Scientist: The target is a cupin 2 conserved barrel domain-containing protein from Sphaerobolus stellatus: MAEQSKDSSPGPLPRRVVTGNASDGTSKILYDDQGGNILNLESGGKFHSPWWTDSVPADCSTATYEDPTGHRDFFVSNKGSVATFVWVPPNAAVTIHTTKSMDYGLILEGEIKLELENGDKTVLKAGDLVIQRETNHAWYSRHLTQWVEIFFVLVASTNAVNDA

The starting design is a 68-residue minibinder: MKYIVKRSSFNKYKGMAQFAYFIKKYLKENEPDVDFVVILKSDRIEVIIDKDDFDFKKVLIDVVMRHI

Predicted structure:
Amino acid sequence: MAEQSKDSSPGPLPRRVVTGNASDGTSKILYDDQGGNILNLESGGKFHSPWWTDSVPADCSTATYEDPTGHRDFFVSNKGSVATFVWVPPNAAVTIHTTKSMDYGLILEGEIKLELENGDKTVLKAGDLVIQRETNHAWYSRHLTQWVEIFFVLVASTNAVNDA
Amino acid sequence: MKYIVKRSSFNKYKGMAQFAYFIKKYLKENEPDVDFVVILKSDRIEVIIDKDDFDFKKVLIDVVMRHI
Repeated sequence: MAEQSKDSSPGPLPRRVVTGNASDGTSKILYDDQGGNILNLESGGKFHSPWWTDSVPADCSTATYEDPTGHRDFFVSNKGSVATFVWVPPNAAVTIHTTKSMDYGLILEGEIKLELENGDKTVLKAGDLVIQRETNHAWYSRHLTQWVEIFFVLVASTNAVNDA
Repeated sequence: MKYIVKRSSFNKYKGMAQFAYFIKKYLKENEPDVDFVVILKSDRIEVIIDKDDFDFKKVLIDVVMRHI
């Protein structure tokens, strides 16, 4: 069986294709790039948030189709949603925490352990979906050389909106 | 000890500015016994930590990963 990882570096930035309704009333590709907010800490991990919304339900009008990543918070939309690719370095441990969101996470490459505050734990592998409903949790990657790639969509919870 | 997060780690200055804020918030909340200063400059974040053998890489990983 072919190895799942051949090096200790994160994968490439994904292509971002964004569609929308232009001011002339036509449906168009607005962006075809690798844009968004990008943080590359080399061996410390990589993060790429290609899009976010200021609200749920999302405002898809022409007033809001300009690239929001240039004008918004890097990681968090307290009233909307954010899409984020995460490259977790080998042998990483992320201490227990909670976000005020419901998160849809799809493991794209590698495997990572999820541990809840009550001690429940599970290993998530490529193709697995995690739905994080404001839980207090930690992440562990115990592979010596393999990076983990995860795609998340975080949707602000009622607690986030009420506190905002 | 002085730790550096380079401007080149970010594709946008605003992302670096927000990250500096998150480092400060993280250290206040999770390292209450550690004296620190976070300085935001045009080309870097400087973090001065008054503690020997501090694991700053763990801080960087936690600061980002604790948003998911």

How does it sit?

Colleague: The binder's loop from Ser9 to Lys12 runs along the target strand spanning Asn37 to Asn40. Its first helix lays Phe19 and Phe22 against target Phe75. Its second helix and tail reach a hydrophobic patch that includes target Phe47, Val86, Val88 and Val94. All structures and outcomes here are computed, and none has been checked by experiment.

Scientist: In the binder's loop, Phe10 packs against target Leu39, while Asn11 hydrogen-bonds to the backbone of target Gly36 and Ile38. Is Phe10→Met + Asn11→Met favourable for binding?

Colleague: Strongly unfavourable, by prediction. Met10 shifts to target Ile38, Met11 lies against Leu39 and Phe74, and Asn11's hydrogen bonds vanish. The loop seems to slip out of register, though either swap could be responsible.

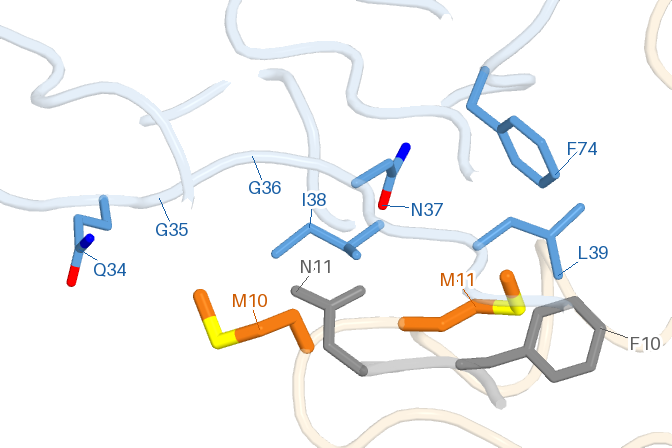
Phe10→Met + Asn11→Met near target Ile38, Leu39 and Phe74, with old side chains gray, new ones orange and target residues blue. Here and below, any dashes link polar atoms that lie close in one sampled model; only those that persist from model to model count as bonds in the text.

Scientist: Ser9, in the same loop, hydrogen-bonds to the backbone of target Asn40. How does Ser9→Asn bind compared with the start?

Colleague: About equally well in the model. Asn9 keeps the same bonds, so another small polar side chain appears to serve.

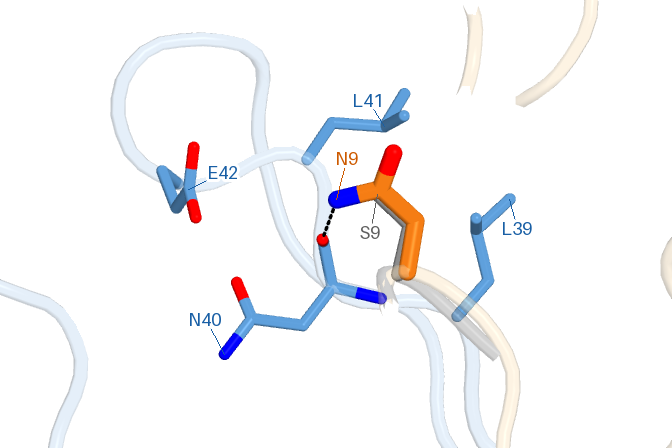
Ser9→Asn beside target Asn40.

Scientist: Asn11 also packs against target Asn37 and Ile38. Is Asn11→Lys alone an improvement?

Colleague: No, it's a predicted step backward. Lys11 keeps a bond to target Gly36 but loses Ile38, and binder Lys12 loses its bond to Asn37. A short amide probably fits this strand edge better than a long, charged chain.

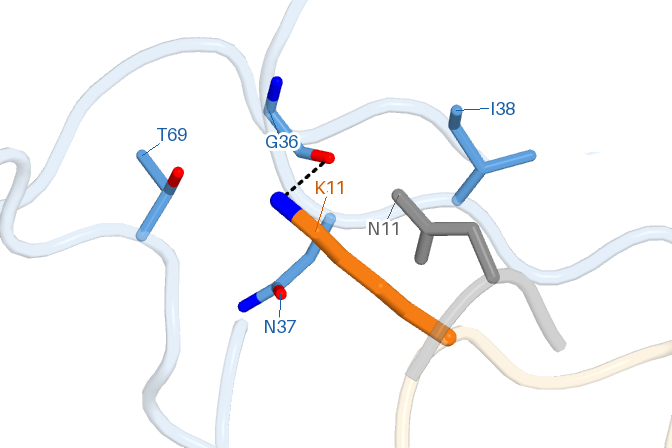
Asn11→Lys near target Gly36, Asn37 and Ile38.

Scientist: Lys12 hydrogen-bonds to target Asn37 and Thr69, and Phe19 packs against target Leu39, Leu41 and Phe75. Suppose I claim Lys12→His + Phe19→Val binds better. Do you agree?

Colleague: I disagree; it's predicted to be far worse. No reliable bound arrangement emerges. Histidine may lack lysine's reach, and valine may leave a hydrophobic gap, but the effects can't be separated.

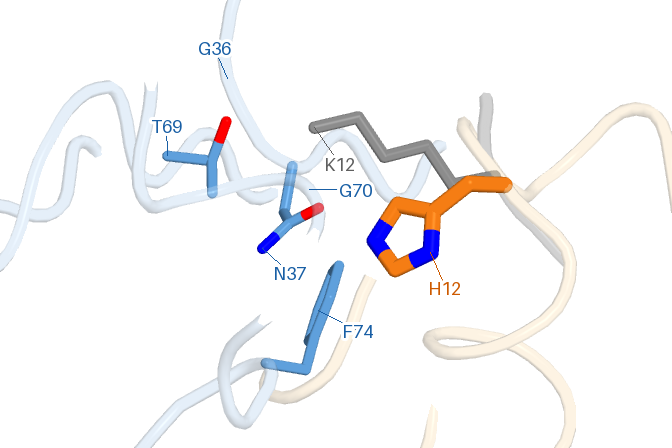
Lys12→His, laid onto the earlier design's pose, near target Asn37 and Thr69.

Scientist: Lys14, in the first helix, bonds to the backbone of target His71. Would Lys14→His help or hurt?

Colleague: Neither, really, in the prediction. His14 bonds instead to target Asn37 and the backbone of Gly70 and Arg72, apparently an even trade.

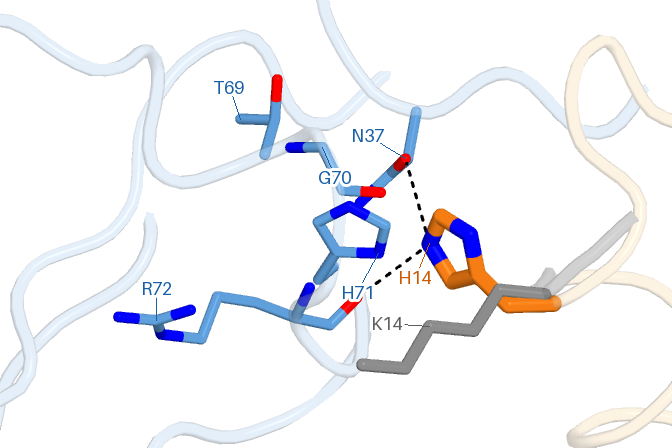
Lys14→His near target Asn37, Gly70, His71 and Arg72.

Scientist: Ser9 pairs with target Asn40, and the tail's His67 rests on target Phe75 and Val76. Is Ser9→Glu + His67→Lys favourable?

Colleague: It's predicted to be unfavourable. Glu9 keeps the backbone pairing but brings its negative charge near target Glu42, while Lys67 holds Phe75 and loses Val76. Repulsion, reduced packing or both could account for it.

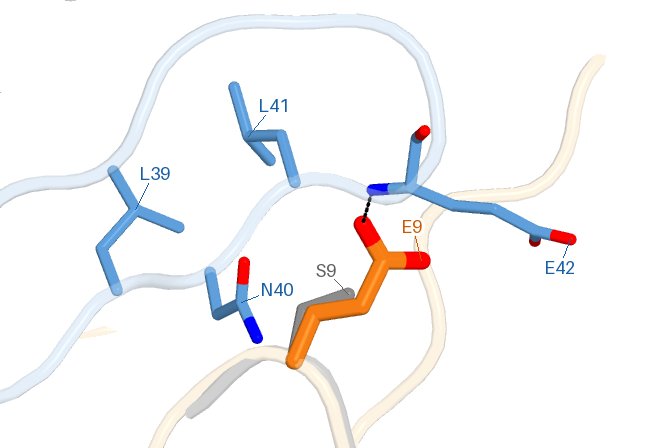
Ser9→Glu near target Asn40, Leu41 and Glu42.

Scientist: In the second helix, Asp62 hydrogen-bonds to target Thr95, and Met65 packs against target Phe47, Val86, Val88, Val94 and Trp139. How does Asp62→Gly + Met65→Thr compare?

Colleague: Its predicted binding is far weaker, and the model finds no convincing placement. Glycine removes a bonding side chain and can loosen a helix, while threonine is short and polar for that patch. Either might be the cause.

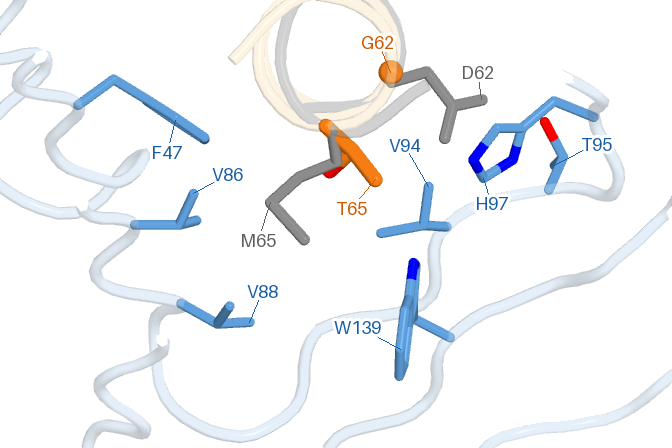
Asp62→Gly + Met65→Thr, laid onto the earlier design's pose, near target Phe47, Val94 and Thr95.

Scientist: Next to Met65 and its patch, binder Val64 touches target Phe47 and Phe75. Is Val64→Ala + Met65→Leu an improvement?

Colleague: Yes, a predicted improvement, and it becomes the working design. Ala64 keeps Phe47, and Leu65 packs against Phe47, Val88 and Val94. Binder Arg66 takes over a backbone bond to target His97. The pair touches less, so contacts alone don't explain the gain. Both new residues favour helices and may seat this one better, though neither earns the credit alone.

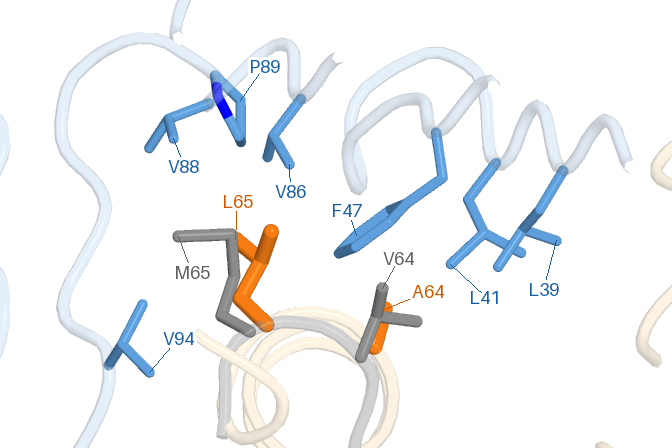
Val64→Ala + Met65→Leu near target Phe47, Val88 and Val94.

Scientist: Asn11 still grips target Gly36 through Ile38, and Leu65 now occupies the patch. Would you agree that Asn11→Glu + Leu65→Trp beats the working design?

Colleague: No, it's computed to bind far worse. Glu11 keeps its backbone pairing with Ile38 but loses Gly36 and Asn37. Trp65 reaches target Val86 and Trp139, while binder Ile68 loses its hold on both. The large ring may crowd the tail, though the loop swap could matter as much.

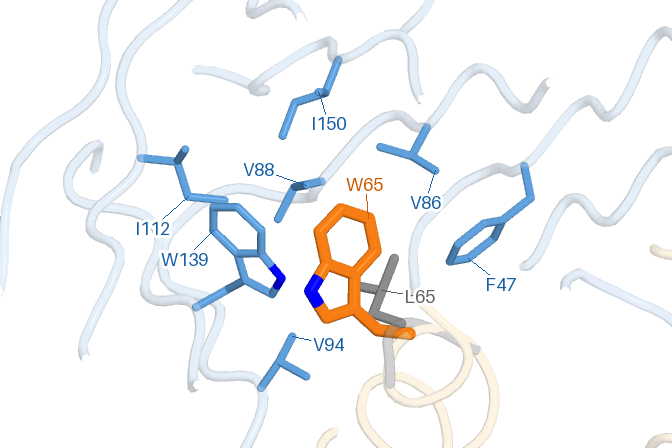
Leu65→Trp among target Phe47, Val86, Val88, Val94 and Trp139.

Scientist: Phe10 leans on target Leu39, and Asp62 bonds to target Thr95. Would the conservative Phe10→Leu + Asp62→Glu help or hurt?

Colleague: It's expected to hurt a great deal. Yet Leu10 still meets Leu39, and Glu62 still bonds to Thr95 while adding Val94. Binder Arg66 loses its backbone bond to His97, but the contacts don't really explain so large a drop.

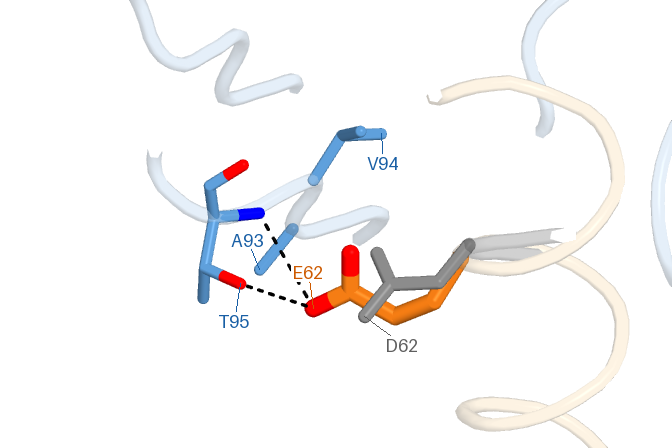
Asp62→Glu near target Ala93, Val94 and Thr95.

Scientist: Val34 sits in a binder loop with no lasting target contact. Is Val34→Ala favourable?

Colleague: It looks neutral in the model. Ala34 also stays clear of the target. The Arg66 backbone bond disappears here too, so it seems dispensable.

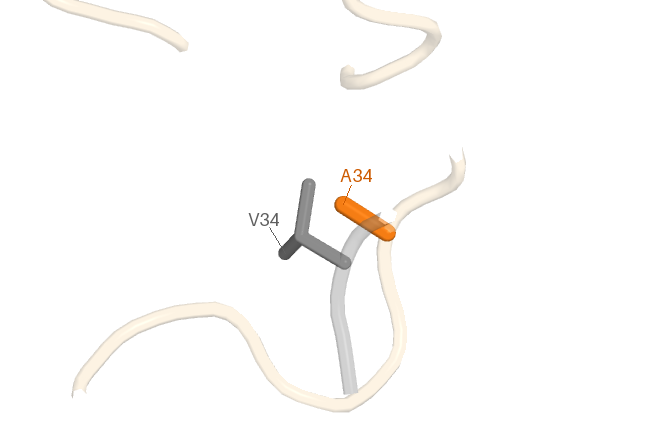
Val34→Ala, with no target residue close enough to draw.

Scientist: Gly15, in the first helix, only grazes target Phe74. How does Gly15→Leu compare with the working design?

Colleague: It's predicted to bind more tightly, and joins Ala64 and Leu65 in the working design. Leu15 packs against target Asn37 and Phe74. It probably fills space that glycine leaves empty, and may steady the helix too.

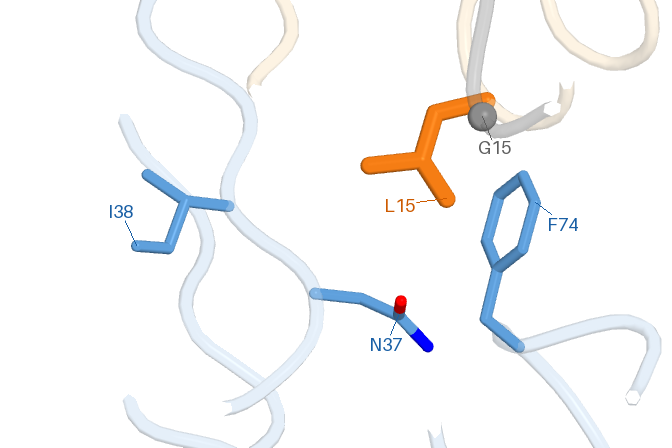
Gly15→Leu beside target Asn37 and Phe74.

Scientist: Ile61, in the second helix, packs against target Gly44, Pro89 and Ala92, and His67 touches target Phe75. Is Ile61→Thr + His67→Gln an improvement?

Colleague: No, the prediction is a step backward. Thr61 only brushes its neighbours. Gln67 keeps Phe75, but binder Phe22 moves from Phe75 to Phe74. Looser packing may be the cost, though I can't assign it to one swap.

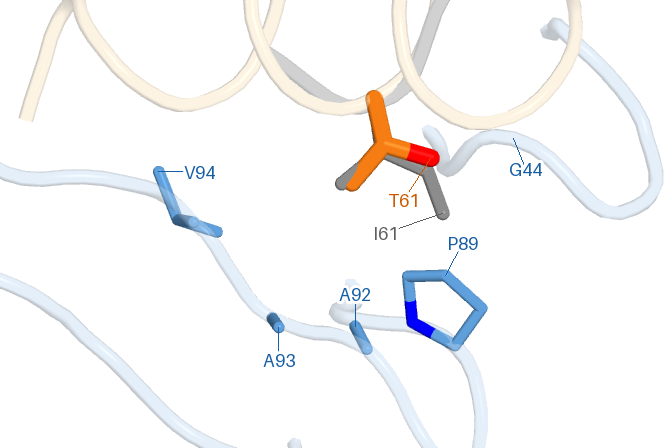
Ile61→Thr near target Gly44, Pro89 and Ala92.

Scientist: Leu15 lies against target Asn37 and Phe74, and Asp62 holds target Thr95. Say I claim Leu15→Tyr + Asp62→Asn is the better binder.

Colleague: I'd disagree; it's modelled as far worse. Tyr15 bonds to target Asn37 and the Thr69 backbone, and binder Lys12 loses those same bonds. Asn62 keeps Thr95 and adds Ala93 and Val94, but lacks aspartate's charge. Tyrosine may displace the lysine, though the swap at 62 could also be costly.

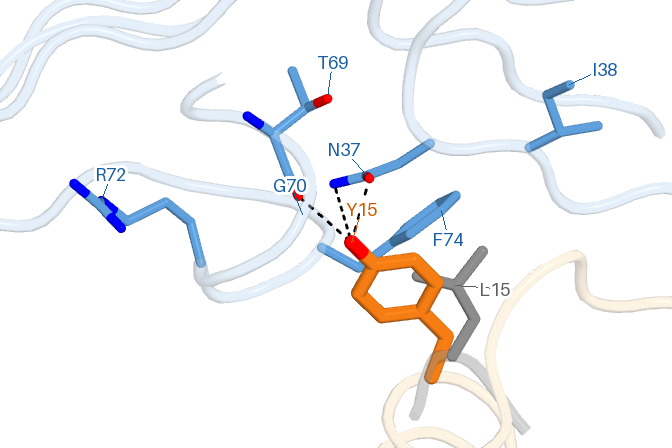
Leu15→Tyr near target Asn37, Thr69 and Phe74.

Scientist: Ile39, on the binder's second strand, has no regular contact with the target. Would Ile39→Glu help or hurt?

Colleague: Neither, as computed. Glu39 stays out of the interface too, which probably explains why the new charge matters little.

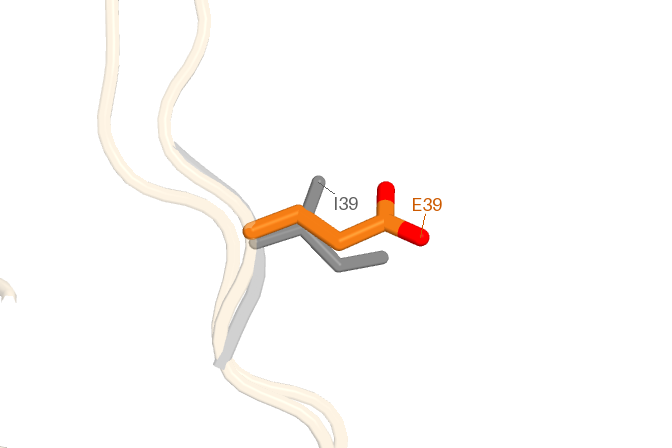
Ile39→Glu, with no target residue near enough to show.

Scientist: Phe56, in the second helix, makes no sustained target contact, while Ile61 meets target Gly44, Pro89 and Ala92. Is Phe56→Pro + Ile61→Thr favourable?

Colleague: It looks neutral by prediction, so the working design stands. Pro56 stays off the target, while Thr61 packs against Gly44 and Pro89 and bonds to the Gly44 backbone. Threonine can therefore be accommodated. Its earlier setback may reflect Gln67, or Pro56 may compensate here.

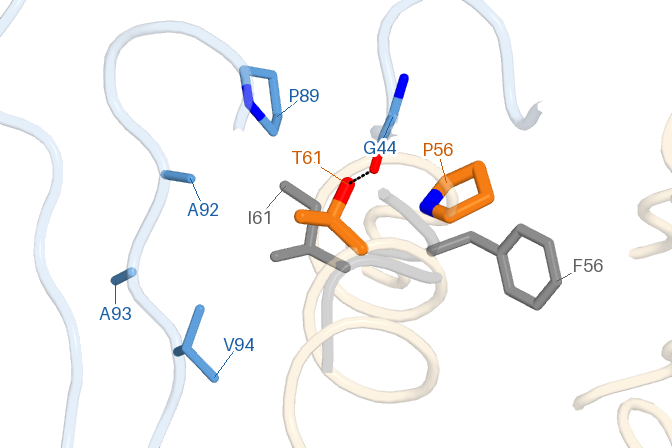
Phe56→Pro + Ile61→Thr, with target Gly44, Pro89 and Ala92.

Scientist: Which design is best overall?

Colleague: The one carrying Gly15→Leu + Val64→Ala + Met65→Leu, predicted to bind far better than the start, with a confidently modelled interface: MKYIVKRSSFNKYKLMAQFAYFIKKYLKENEPDVDFVVILKSDRIEVIIDKDDFDFKKVLIDVALRHI

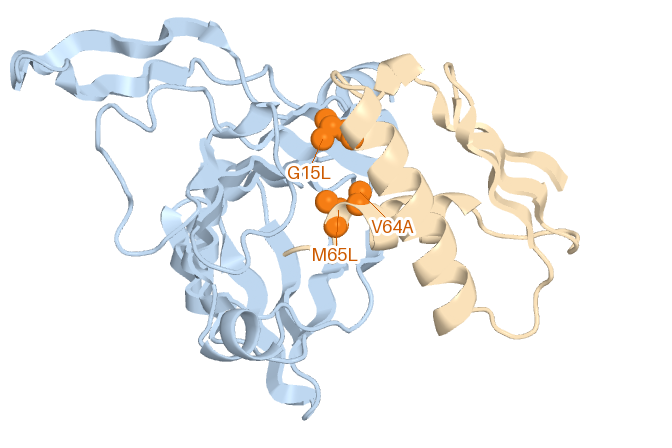
The whole final complex, with the target pale blue, the binder pale orange and the side chains changed from the start as orange spheres.

Scientist: So what does this target want from a binder?

Colleague: The predictions favour a loop paired with the target's strand edge, with a small polar residue at binder position 9, Asn11 against Gly36 and Ile38, and Lys12 reaching Asn37 and Thr69. They favour a medium hydrophobic side chain at 15 against target Phe74, and small Ala64 together with aliphatic Leu65 on the Phe47 patch. Binder Phe10, Phe19 and Phe22 cover target Leu39, Leu41 and Phe75, Asp62 holds Thr95, and Ile68 packs against Val86, Phe152 and Leu154. Binder positions 14, 34 and 39 look more forgiving.

The clearest thing to avoid is lysine at 11. Evidence from paired swaps also cautions against large aromatics at 15 or 65, a negative charge near target Glu42, and replacing Phe10, Asp62 or His67. In these predictions, a side chain that fits without displacing its neighbours counts for more than one that simply touches more of the target.